A nanobody against a Cryobacterium nucleotidyltransferase domain

The target was a nucleotidyltransferase domain-containing protein from an unclassified Cryobacterium. Its site was a largely helical surface bearing both charged and nonpolar side chains. All structures and binding changes described here came from a computational model that judged predicted interfaces, and none was measured.

Target sequence: MNARQELNRRVAAFADSSAPEGVTVALYGSVARGDSTKTSDVDLLVVFPDEVALDDRDEFVTGLRDNVQLWTGNDAQIYDLTESSLTRQKEDGDPIVDSWASEGIVVFGNSTLGMRKAP

Starting nanobody: QVQLQESGGGSVQAGGSLRLSCVASGSISSIVMLDWYRQAPGKQRELVAGITGKGSTFYGDFVKGRFTISRDNAKNTVYLQMDSLKPEDTAVYYCAALTVIRPGRPVYYWGHGTQVTVSS

In silico complex, binder last:
């Protein structure tokens, strides 16, 4: 099993245990594209249902960052937002949404933006 | 602290079946995933299967549907049903637990292993 497959497995397991209901977690950036190096950041997208309280969002994101950083030894860069905020960014034509859609890999939760799911 | 105890290993002929068990005890609420790994002499340890508390499963590529991981949360026990065994499945099989980060504590805990030997 390669390093990305193991990362996906651990992220999915952590989210299964700790995420609020309805959360989606995806990889993007160089790790998702397959062109990362030993020192590359791990870029993660987290999409929360709007009803998830801010404290619960912060707790999940902090826990995810801490675990990914321990597992990989690299920085974890987590971009988190709500479903309604994602919809607004899509409507506004924000180029970051195009990046997520083209390269993102869903590790846990629902397929969103047409991203493929991790195997 | 998490303690893991494997059982169910043994010797079988090729094509046979075995069922491994692993009982978890201690700080089990910290466990996010229970795994089976294996290590043959002279080889690196490799993931066989993993299962989360809610029942999501993962398998190593070599398994190809021959093994099934399951768990009984009431007994804190994980099982590995091994069917269609081949001589290359001969290894020590280890139970392992992935835990949430706790300061000063390991991320993974390991059992002592149980030997599986498959004769042609």
């Amino acid at each position: 099993m390669n390093a990305r497959q193991e990362l996906n497995r651990r992220v999915a397991a952590f989210a299964d245990s700790s995420a609020p209901e309805g959360v989606t977690v995806a990889l993007y950036g160089s790790v998702a594209r397959g062109d990362s190096t030993k020192t590359s950041d791990v870029d993660l997208l987290v999409v929360f249902p709007d009803e998830v309280a801010l404290d619960d969002r912060d707790e999940f994101v902090t826990g995810l960052r801490d675990n990914v950083q321990l597992w990989t030894g690299n920085d974890a860069q987590i971009y988190d937002l709500t479903e309604s905020s994602l919809t607004r960014q899509k409507e506004d034509g924000d180029p970051i949404v195009d990046s997520w859609a083209s390269e993102g890999i869903v590790v846990f939760g629902n397929s969103t933006l047409g991203m493929r799911k991790a195997p | 602290q998490v303690q893991l105890q494997e059982s169910g290993g043994g010797s079988v002929q090729a094509g046979g079946s075995l069922r491994l068990s692993c009982v978890a005890s201690g700080s089990i609420s910290s466990i996010v995933m229970l795994d089976w790994y294996r290590q043959a002499p002279g080889k690196q340890r490799e993931l066989v299967a993993g299962i989360t508390g809610k029942g999501s499963t993962f398998y190593g590529d070599f398994v190809k549907g021959r093994f099934t991981i399951s768990r009984d949360n009431a007994k804190n026990t994980v099982y590995l049903q091994m069917d269609s065994l081949k001589p290359e499945d001969t290894a020590v099989y280890y139970c392992a637990a992935l835990t949430v980060i706790r300061p000063g504590r390991p991320v993974y805990y390991w059992g002592h292993g149980t030997q599986v030997t498959v004769s042609s």

Residues are numbered sequentially along each chain, without an antibody numbering scheme. At the start, the nanobody's Asp35, Tyr37 and Tyr108 made polar contacts with target Arg9, CDR2 met target Asp16, and CDR3 reached target Asn67 and Leu70. Each mutant carried replacements in the nanobody and was compared with the incumbent, the best design up to then.

The first mutant changed CDR2 lysine 54 to serine. The lysine had lain against target Asp16 and hydrogen-bonded to its backbone. The replacement was predicted to be highly deleterious. No reliable pose emerged, perhaps because serine lacks the reach and positive charge that suit an aspartate.

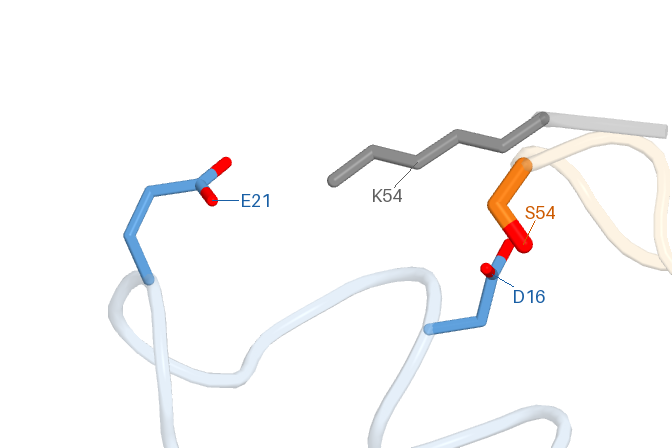
Lysine 54 to serine, overlaid on the earlier pose near target Asp16 and Glu21, with the old side chain gray, the new one orange and target residues blue. Throughout, dashed lines are the polar contacts of just the one model drawn; some don't hold up in repeat predictions, and the text doesn't count them.

In CDR3, isoleucine 101 to glycine was paired with tyrosine 108 to glutamate. The isoleucine had packed against target Asp66, Asn67 and Leu70, while the tyrosine had hydrogen-bonded to target Arg9 and rested on Arg10. The modelled interaction got stronger, and this mutant became the incumbent. Gly101 kept a backbone hydrogen bond to target Asn67, and Glu108 formed a salt bridge with target Arg10. Charge pairing may have outweighed the lost packing, although neither replacement was tested alone.

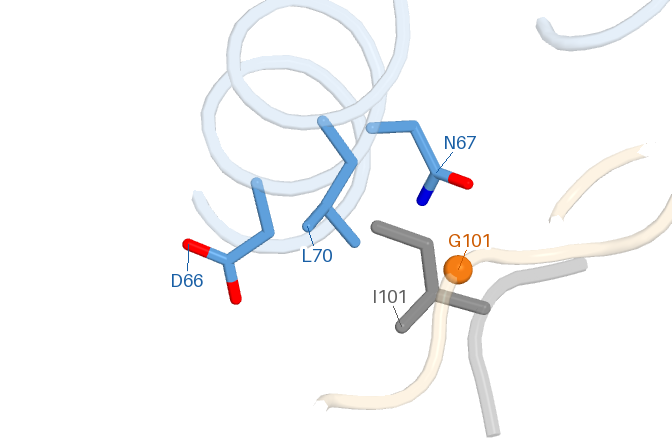
Isoleucine 101 to glycine, beside target Asp66, Asn67 and Leu70.

Glycine 50 to leucine altered a CDR2 position that had only grazed target Arg9. The calculation strongly disfavored it. The complex could not be placed with confidence, and a plausible reason is that leucine crowded the space around the arginine.

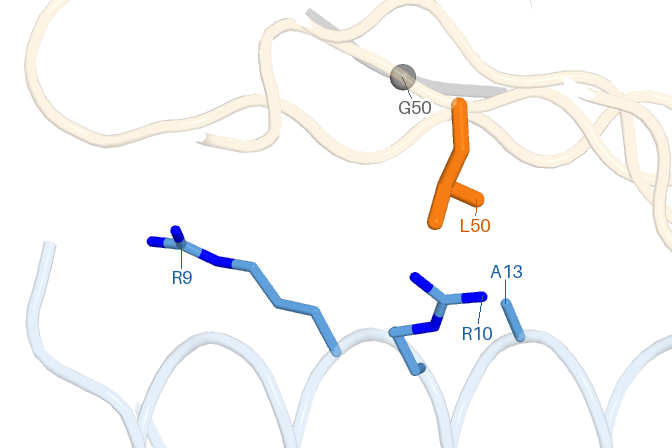
Glycine 50 to leucine, near target Arg9, Arg10 and Ala13.

One mutant combined valine 32 to proline, methionine 33 to tyrosine and glycine 101 to alanine. Both CDR1 residues had touched target Ala13, the methionine also Arg9, and the glycine had bonded to target Asn67. It was far inferior by the score and gave no dependable pose. Proline's rigidity or tyrosine's bulk may have disturbed CDR1, but the cause could not be assigned.

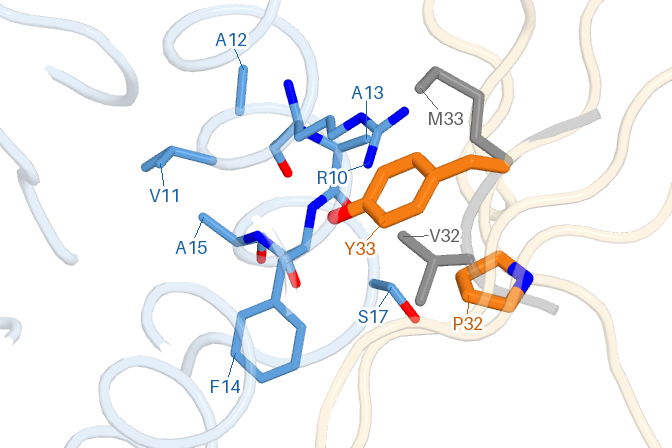
Methionine 33 to tyrosine and valine 32 to proline, overlaid on the earlier pose near target Arg10, Ala13, Phe14 and Ser17.

Threonine 52 to serine came with phenylalanine 58 to methionine, both in CDR2. The threonine had touched target Ala13 and hydrogen-bonded to Asp16, and the ring had covered target Arg9 and Ala12. The modelled interaction became much weaker. Ser52 scarcely reached target Asp16, Met58 kept only Arg9, and the nanobody's Tyr37 and Lys54 lost their hydrogen bonds, suggesting a general loosening.

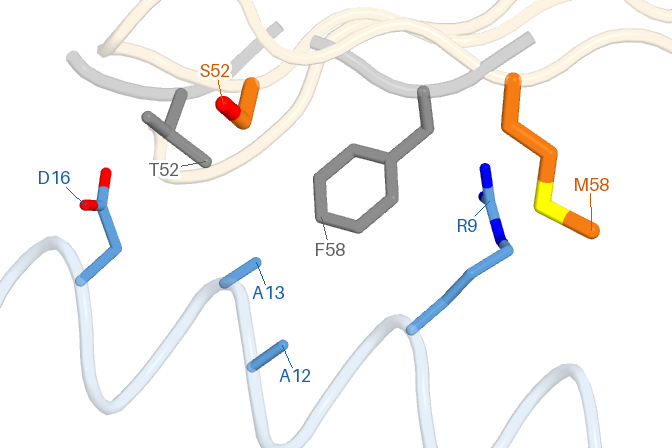
Phenylalanine 58 to methionine and threonine 52 to serine, with target Arg9, Ala12, Ala13 and Asp16.

Threonine 52 to asparagine, at the contact with target Ala13 and Asp16, was joined by glycine 101 to leucine, at the bond to target Asn67. The pair was predicted to be harmful. Leu101 kept that bond and added packing on target Asp66 and Leu70, but Asn52 made only glancing contacts and Tyr37 lost its bond to target Arg9. The added packing apparently did not repay the polar losses.

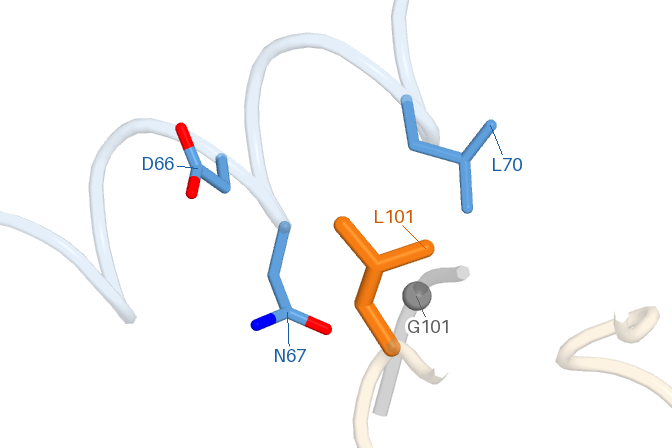
Glycine 101 to leucine, beside target Asp66, Asn67 and Leu70.

Methionine 33 to phenylalanine and glutamate 108 to threonine changed the residue lying on target Arg9 and Ala13 and the one paired with target Arg10. By the score, the mutant was greatly inferior. It adopted another pose, with Phe33 against target Arg10, Ala13 and Trp71 and Thr108 just brushing Asn67 and Leu70. The larger ring, the missing salt bridge or both could have displaced it.

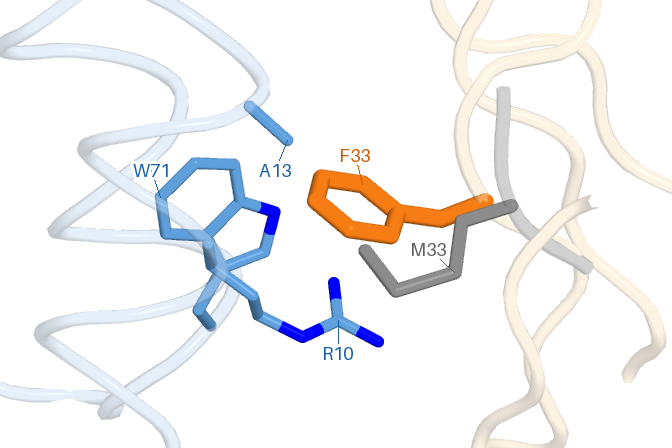
Methionine 33 to phenylalanine, with the old binder overlaid on the new pose near target Arg10, Ala13 and Trp71.

Lysine 54 to aspartate and phenylalanine 58 to aspartate replaced the residues contacting target Asp16 and target Arg9 and Ala12, respectively. The prediction was strongly deleterious. Asp58 gained a salt bridge with target Arg9, but Asp54 put negative charge beside target Asp16. Repulsion there was a likely contributor, consistent with the serine mutant's suggestion that this position suited lysine.

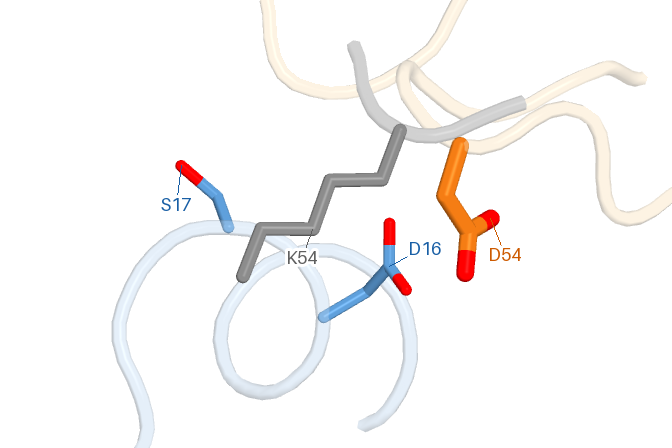
Lysine 54 to aspartate, near target Asp16 and Ser17.

Phenylalanine 58 to tyrosine, over target Arg9 and Ala12, was tried with glycine 101 to proline, at target Asn67. This combination was heavily disfavored by the calculation. No trustworthy pose was found. Proline restricts the backbone and has no amide hydrogen, which may have upset the bond to target Asn67, though the tyrosine could also have contributed.

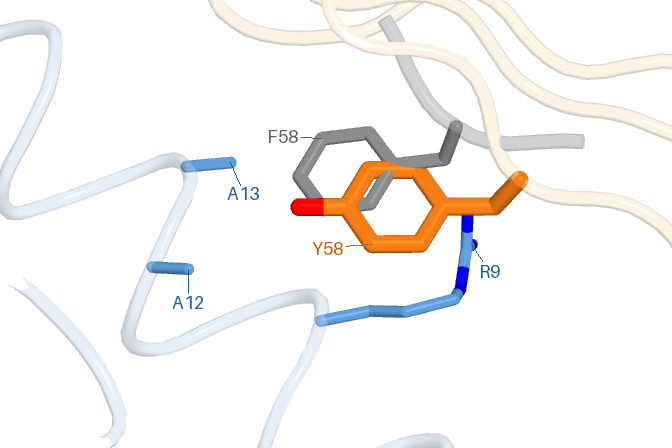
Phenylalanine 58 to tyrosine, near target Arg9, Ala12 and Ala13.

Methionine 33 to leucine, threonine 52 to arginine and phenylalanine 58 to leucine together altered the contacts with target Arg9, Ala12, Ala13 and Asp16. A much weaker modelled interaction resulted. Leu33 preserved the methionine's contacts, whereas Leu58 retained only target Arg9. Arg52 lay on target Ala12 and Ala13 without bonding to Asp16, so the cost may have arisen in CDR2.

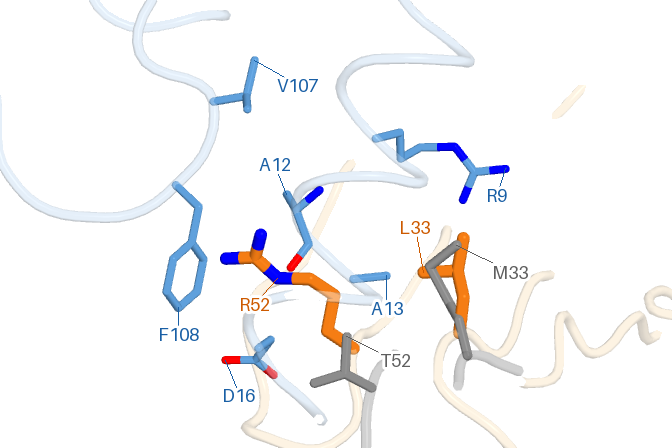
Threonine 52 to arginine and methionine 33 to leucine, near target Arg9, Ala12, Ala13 and Asp16.

Methionine 33 to phenylalanine returned alongside serine 56 to threonine and glutamate 108 to tyrosine. The old residues had, in turn, packed on target Arg9 and Ala13, skimmed Asp16 and paired with Arg10. The set was predicted to be very harmful. In a different pose, Phe33 again met target Arg10, Ala13 and Trp71, and Tyr108 hydrogen-bonded to Trp71. Both Phe33 mutants had also given up Glu108, so the two possible causes remained entangled.

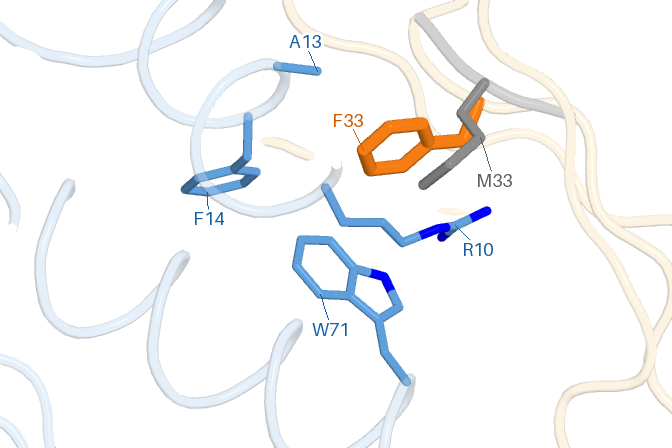
Methionine 33 to phenylalanine, with the old binder overlaid on the new pose near target Arg10, Ala13, Phe14 and Trp71.

Another mutant carried valine 32 to serine, serine 56 to tyrosine and glycine 101 to proline, at positions touching target Ala13, Asp16 (faintly) and Asn67. It proved far inferior by the score. The nanobody docked differently, with Tyr56 on target Phe108 and Gly109 and Pro101 making no lasting contact. This second loss with proline suggested, without proving, that position 101 tolerated it poorly.

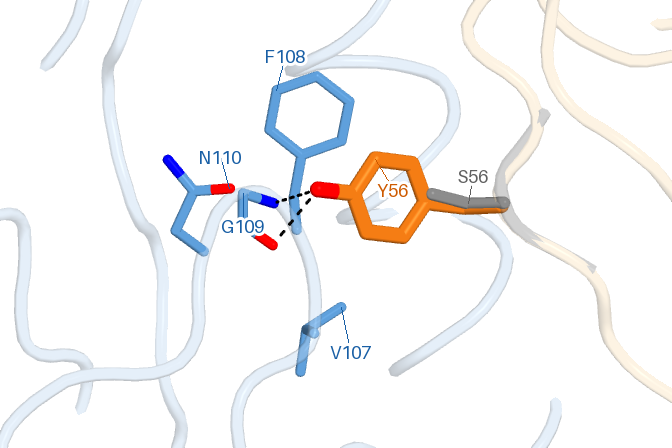
Serine 56 to tyrosine, with the old binder overlaid on the new pose near target Phe108 and Gly109.

Valine 32 to isoleucine lengthened a CDR1 side chain that had packed on target Ala13. The calculation favored it, making this the incumbent. Ile32 touched target Phe14 and Ser17 as well as Ala13, although Phe58 lost contact with target Ala12. One extra carbon probably filled the surface of the helix more completely.

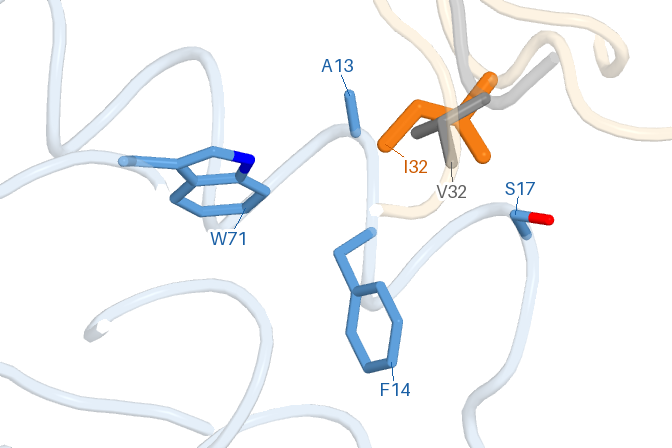
Valine 32 to isoleucine, with target Ala13, Phe14, Ser17 and Trp71.

Threonine 52 to glutamate replaced the hydroxyl that bonded to target Asp16, next to Ala13. The modelled interaction weakened sharply. Glu52 still touched target Ala13 but brought its charge close to Asp16, and the hydrogen bonds from Tyr37 and Lys54 disappeared. In this pose, a hydrogen bond had apparently been traded for repulsion.

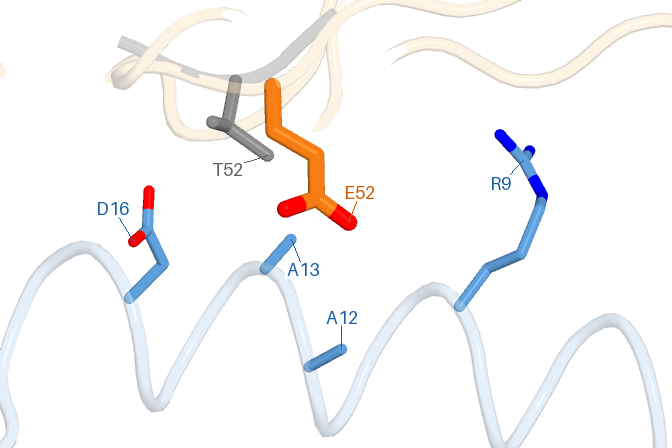
Threonine 52 to glutamate, near target Arg9, Ala12, Ala13 and Asp16.

Arginine 102 to phenylalanine changed a CDR3 residue in marginal contact with target Leu70. It was predicted to be neutral, and the incumbent stayed. The ring was equally peripheral, which probably explains the indifference.

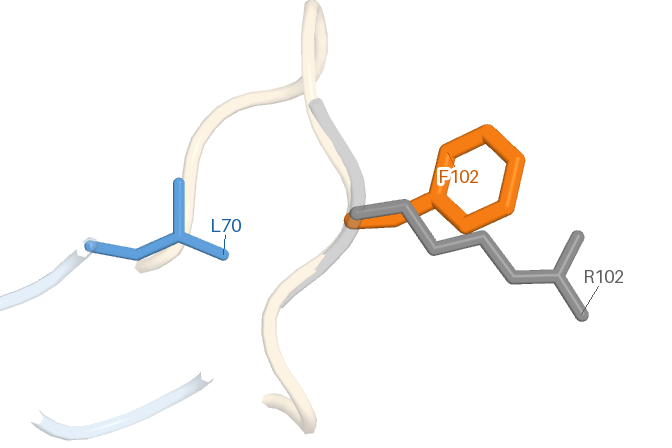
Arginine 102 to phenylalanine, beside target Leu70.

Methionine 33 to isoleucine, over target Arg9 and Ala13, accompanied glycine 104 to leucine and proline 106 to alanine, two CDR3 positions without stable target contacts. The mutant was superior by the score and became the incumbent. Its pose shifted, and Ile33 added target Arg10. Leu104 packed against target Phe14, Ser18 and Glu59, Ala106 against Asn67 and Trp71, and both bonded to Asn67 through their backbones.

Elsewhere, Val100 reached target Phe14, and Lys54 and Arg102 formed salt bridges with target Asp16 and Glu59. Thr52 left the interface, and Tyr37 lost its bond to target Arg9. The broader CDR3 contact plausibly outweighed these losses, but no single replacement could be credited.

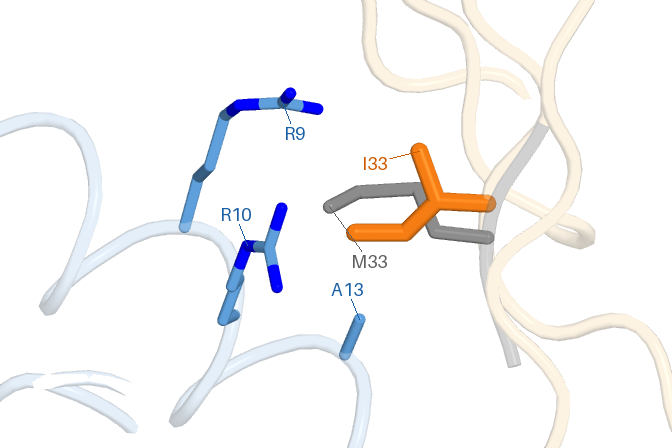
Methionine 33 to isoleucine, with target Arg9, Arg10 and Ala13.

Arginine 102 to histidine altered the residue now paired with target Glu59. The score was essentially unchanged, and the arginine was retained. His102 hardly reached the glutamate, implying that this salt bridge contributed little.

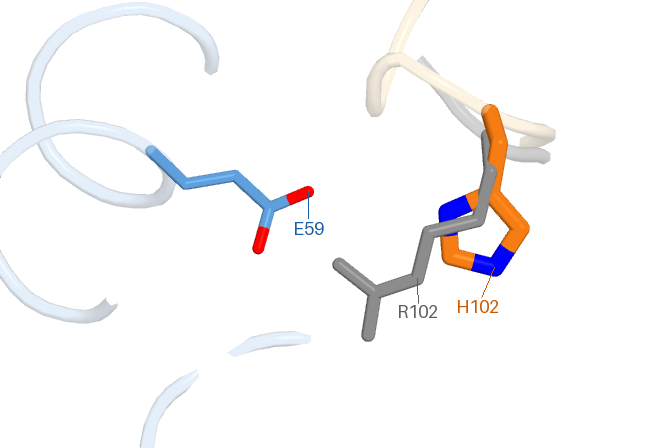
Arginine 102 to histidine, beside target Glu59.

Threonine 52 to glutamate was then combined with phenylalanine 58 to alanine. The threonine no longer had a steady contact, and the ring lay on target Met1 and Arg9. The pair was predicted to be beneficial and was kept. Glu52 lightly touched target Arg9, and Ala58 grazed Met1 and Arg9. The shifted pose may have spared the glutamate its earlier repulsion from target Asp16, but these sparse contacts did not explain the gain.

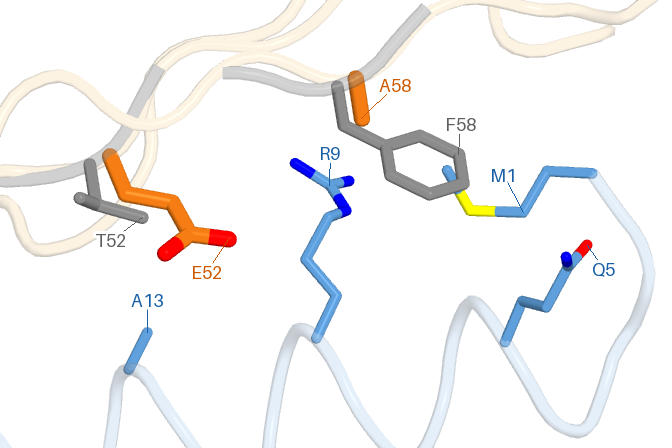
Phenylalanine 58 to alanine and threonine 52 to glutamate, near target Met1, Gln5, Arg9 and Ala13.

That mutant was the best overall, far superior to the start by the score and with a confidently predicted interface. It carried Ile32, Ile33, Glu52, Ala58, Gly101, Leu104, Ala106 and Glu108 as replacements.

Final nanobody: QVQLQESGGGSVQAGGSLRLSCVASGSISSIIILDWYRQAPGKQRELVAGIEGKGSTAYGDFVKGRFTISRDNAKNTVYLQMDSLKPEDTAVYYCAALTVGRPLRAVEYWGHGTQVTVSS

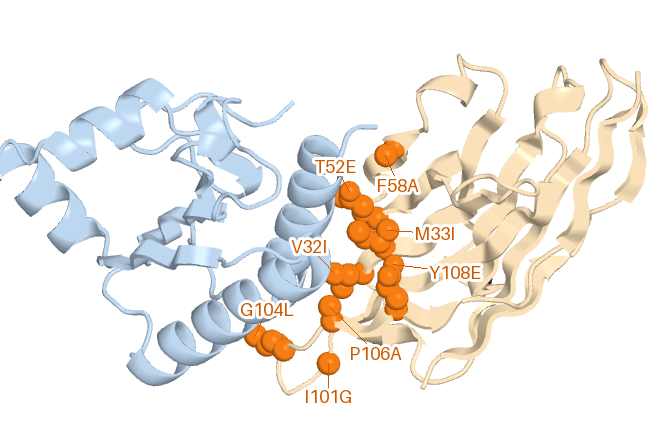
The final complex, with the target pale blue, the nanobody pale orange and side chains that differ from the start as orange spheres.

For this target, the predictions favored complementary charges around a nonpolar patch. The nanobody's Asp35 and Glu108 paired with target Arg9 and Arg10, and its Lys54 with target Asp16, while the charge at position 102 appeared dispensable. Aliphatic side chains at nanobody positions 32, 33, 100 and 104 covered target Ala13 and Phe14. In CDR3, the backbone at Leu104 and Ala106 bonded to target Asn67, with the small alanine fitting against Trp71.

The calculation disfavored bulk at nanobody position 50, loss of Lys54 and acidic groups close to target Asp16. Aromatic residues at 33 and proline at 101 also warranted caution, though they appeared only in combinations. Preferences at 52 and 58 seemed to depend on the pose: threonine and phenylalanine were favored in the original one, and glutamate with alanine after the shift.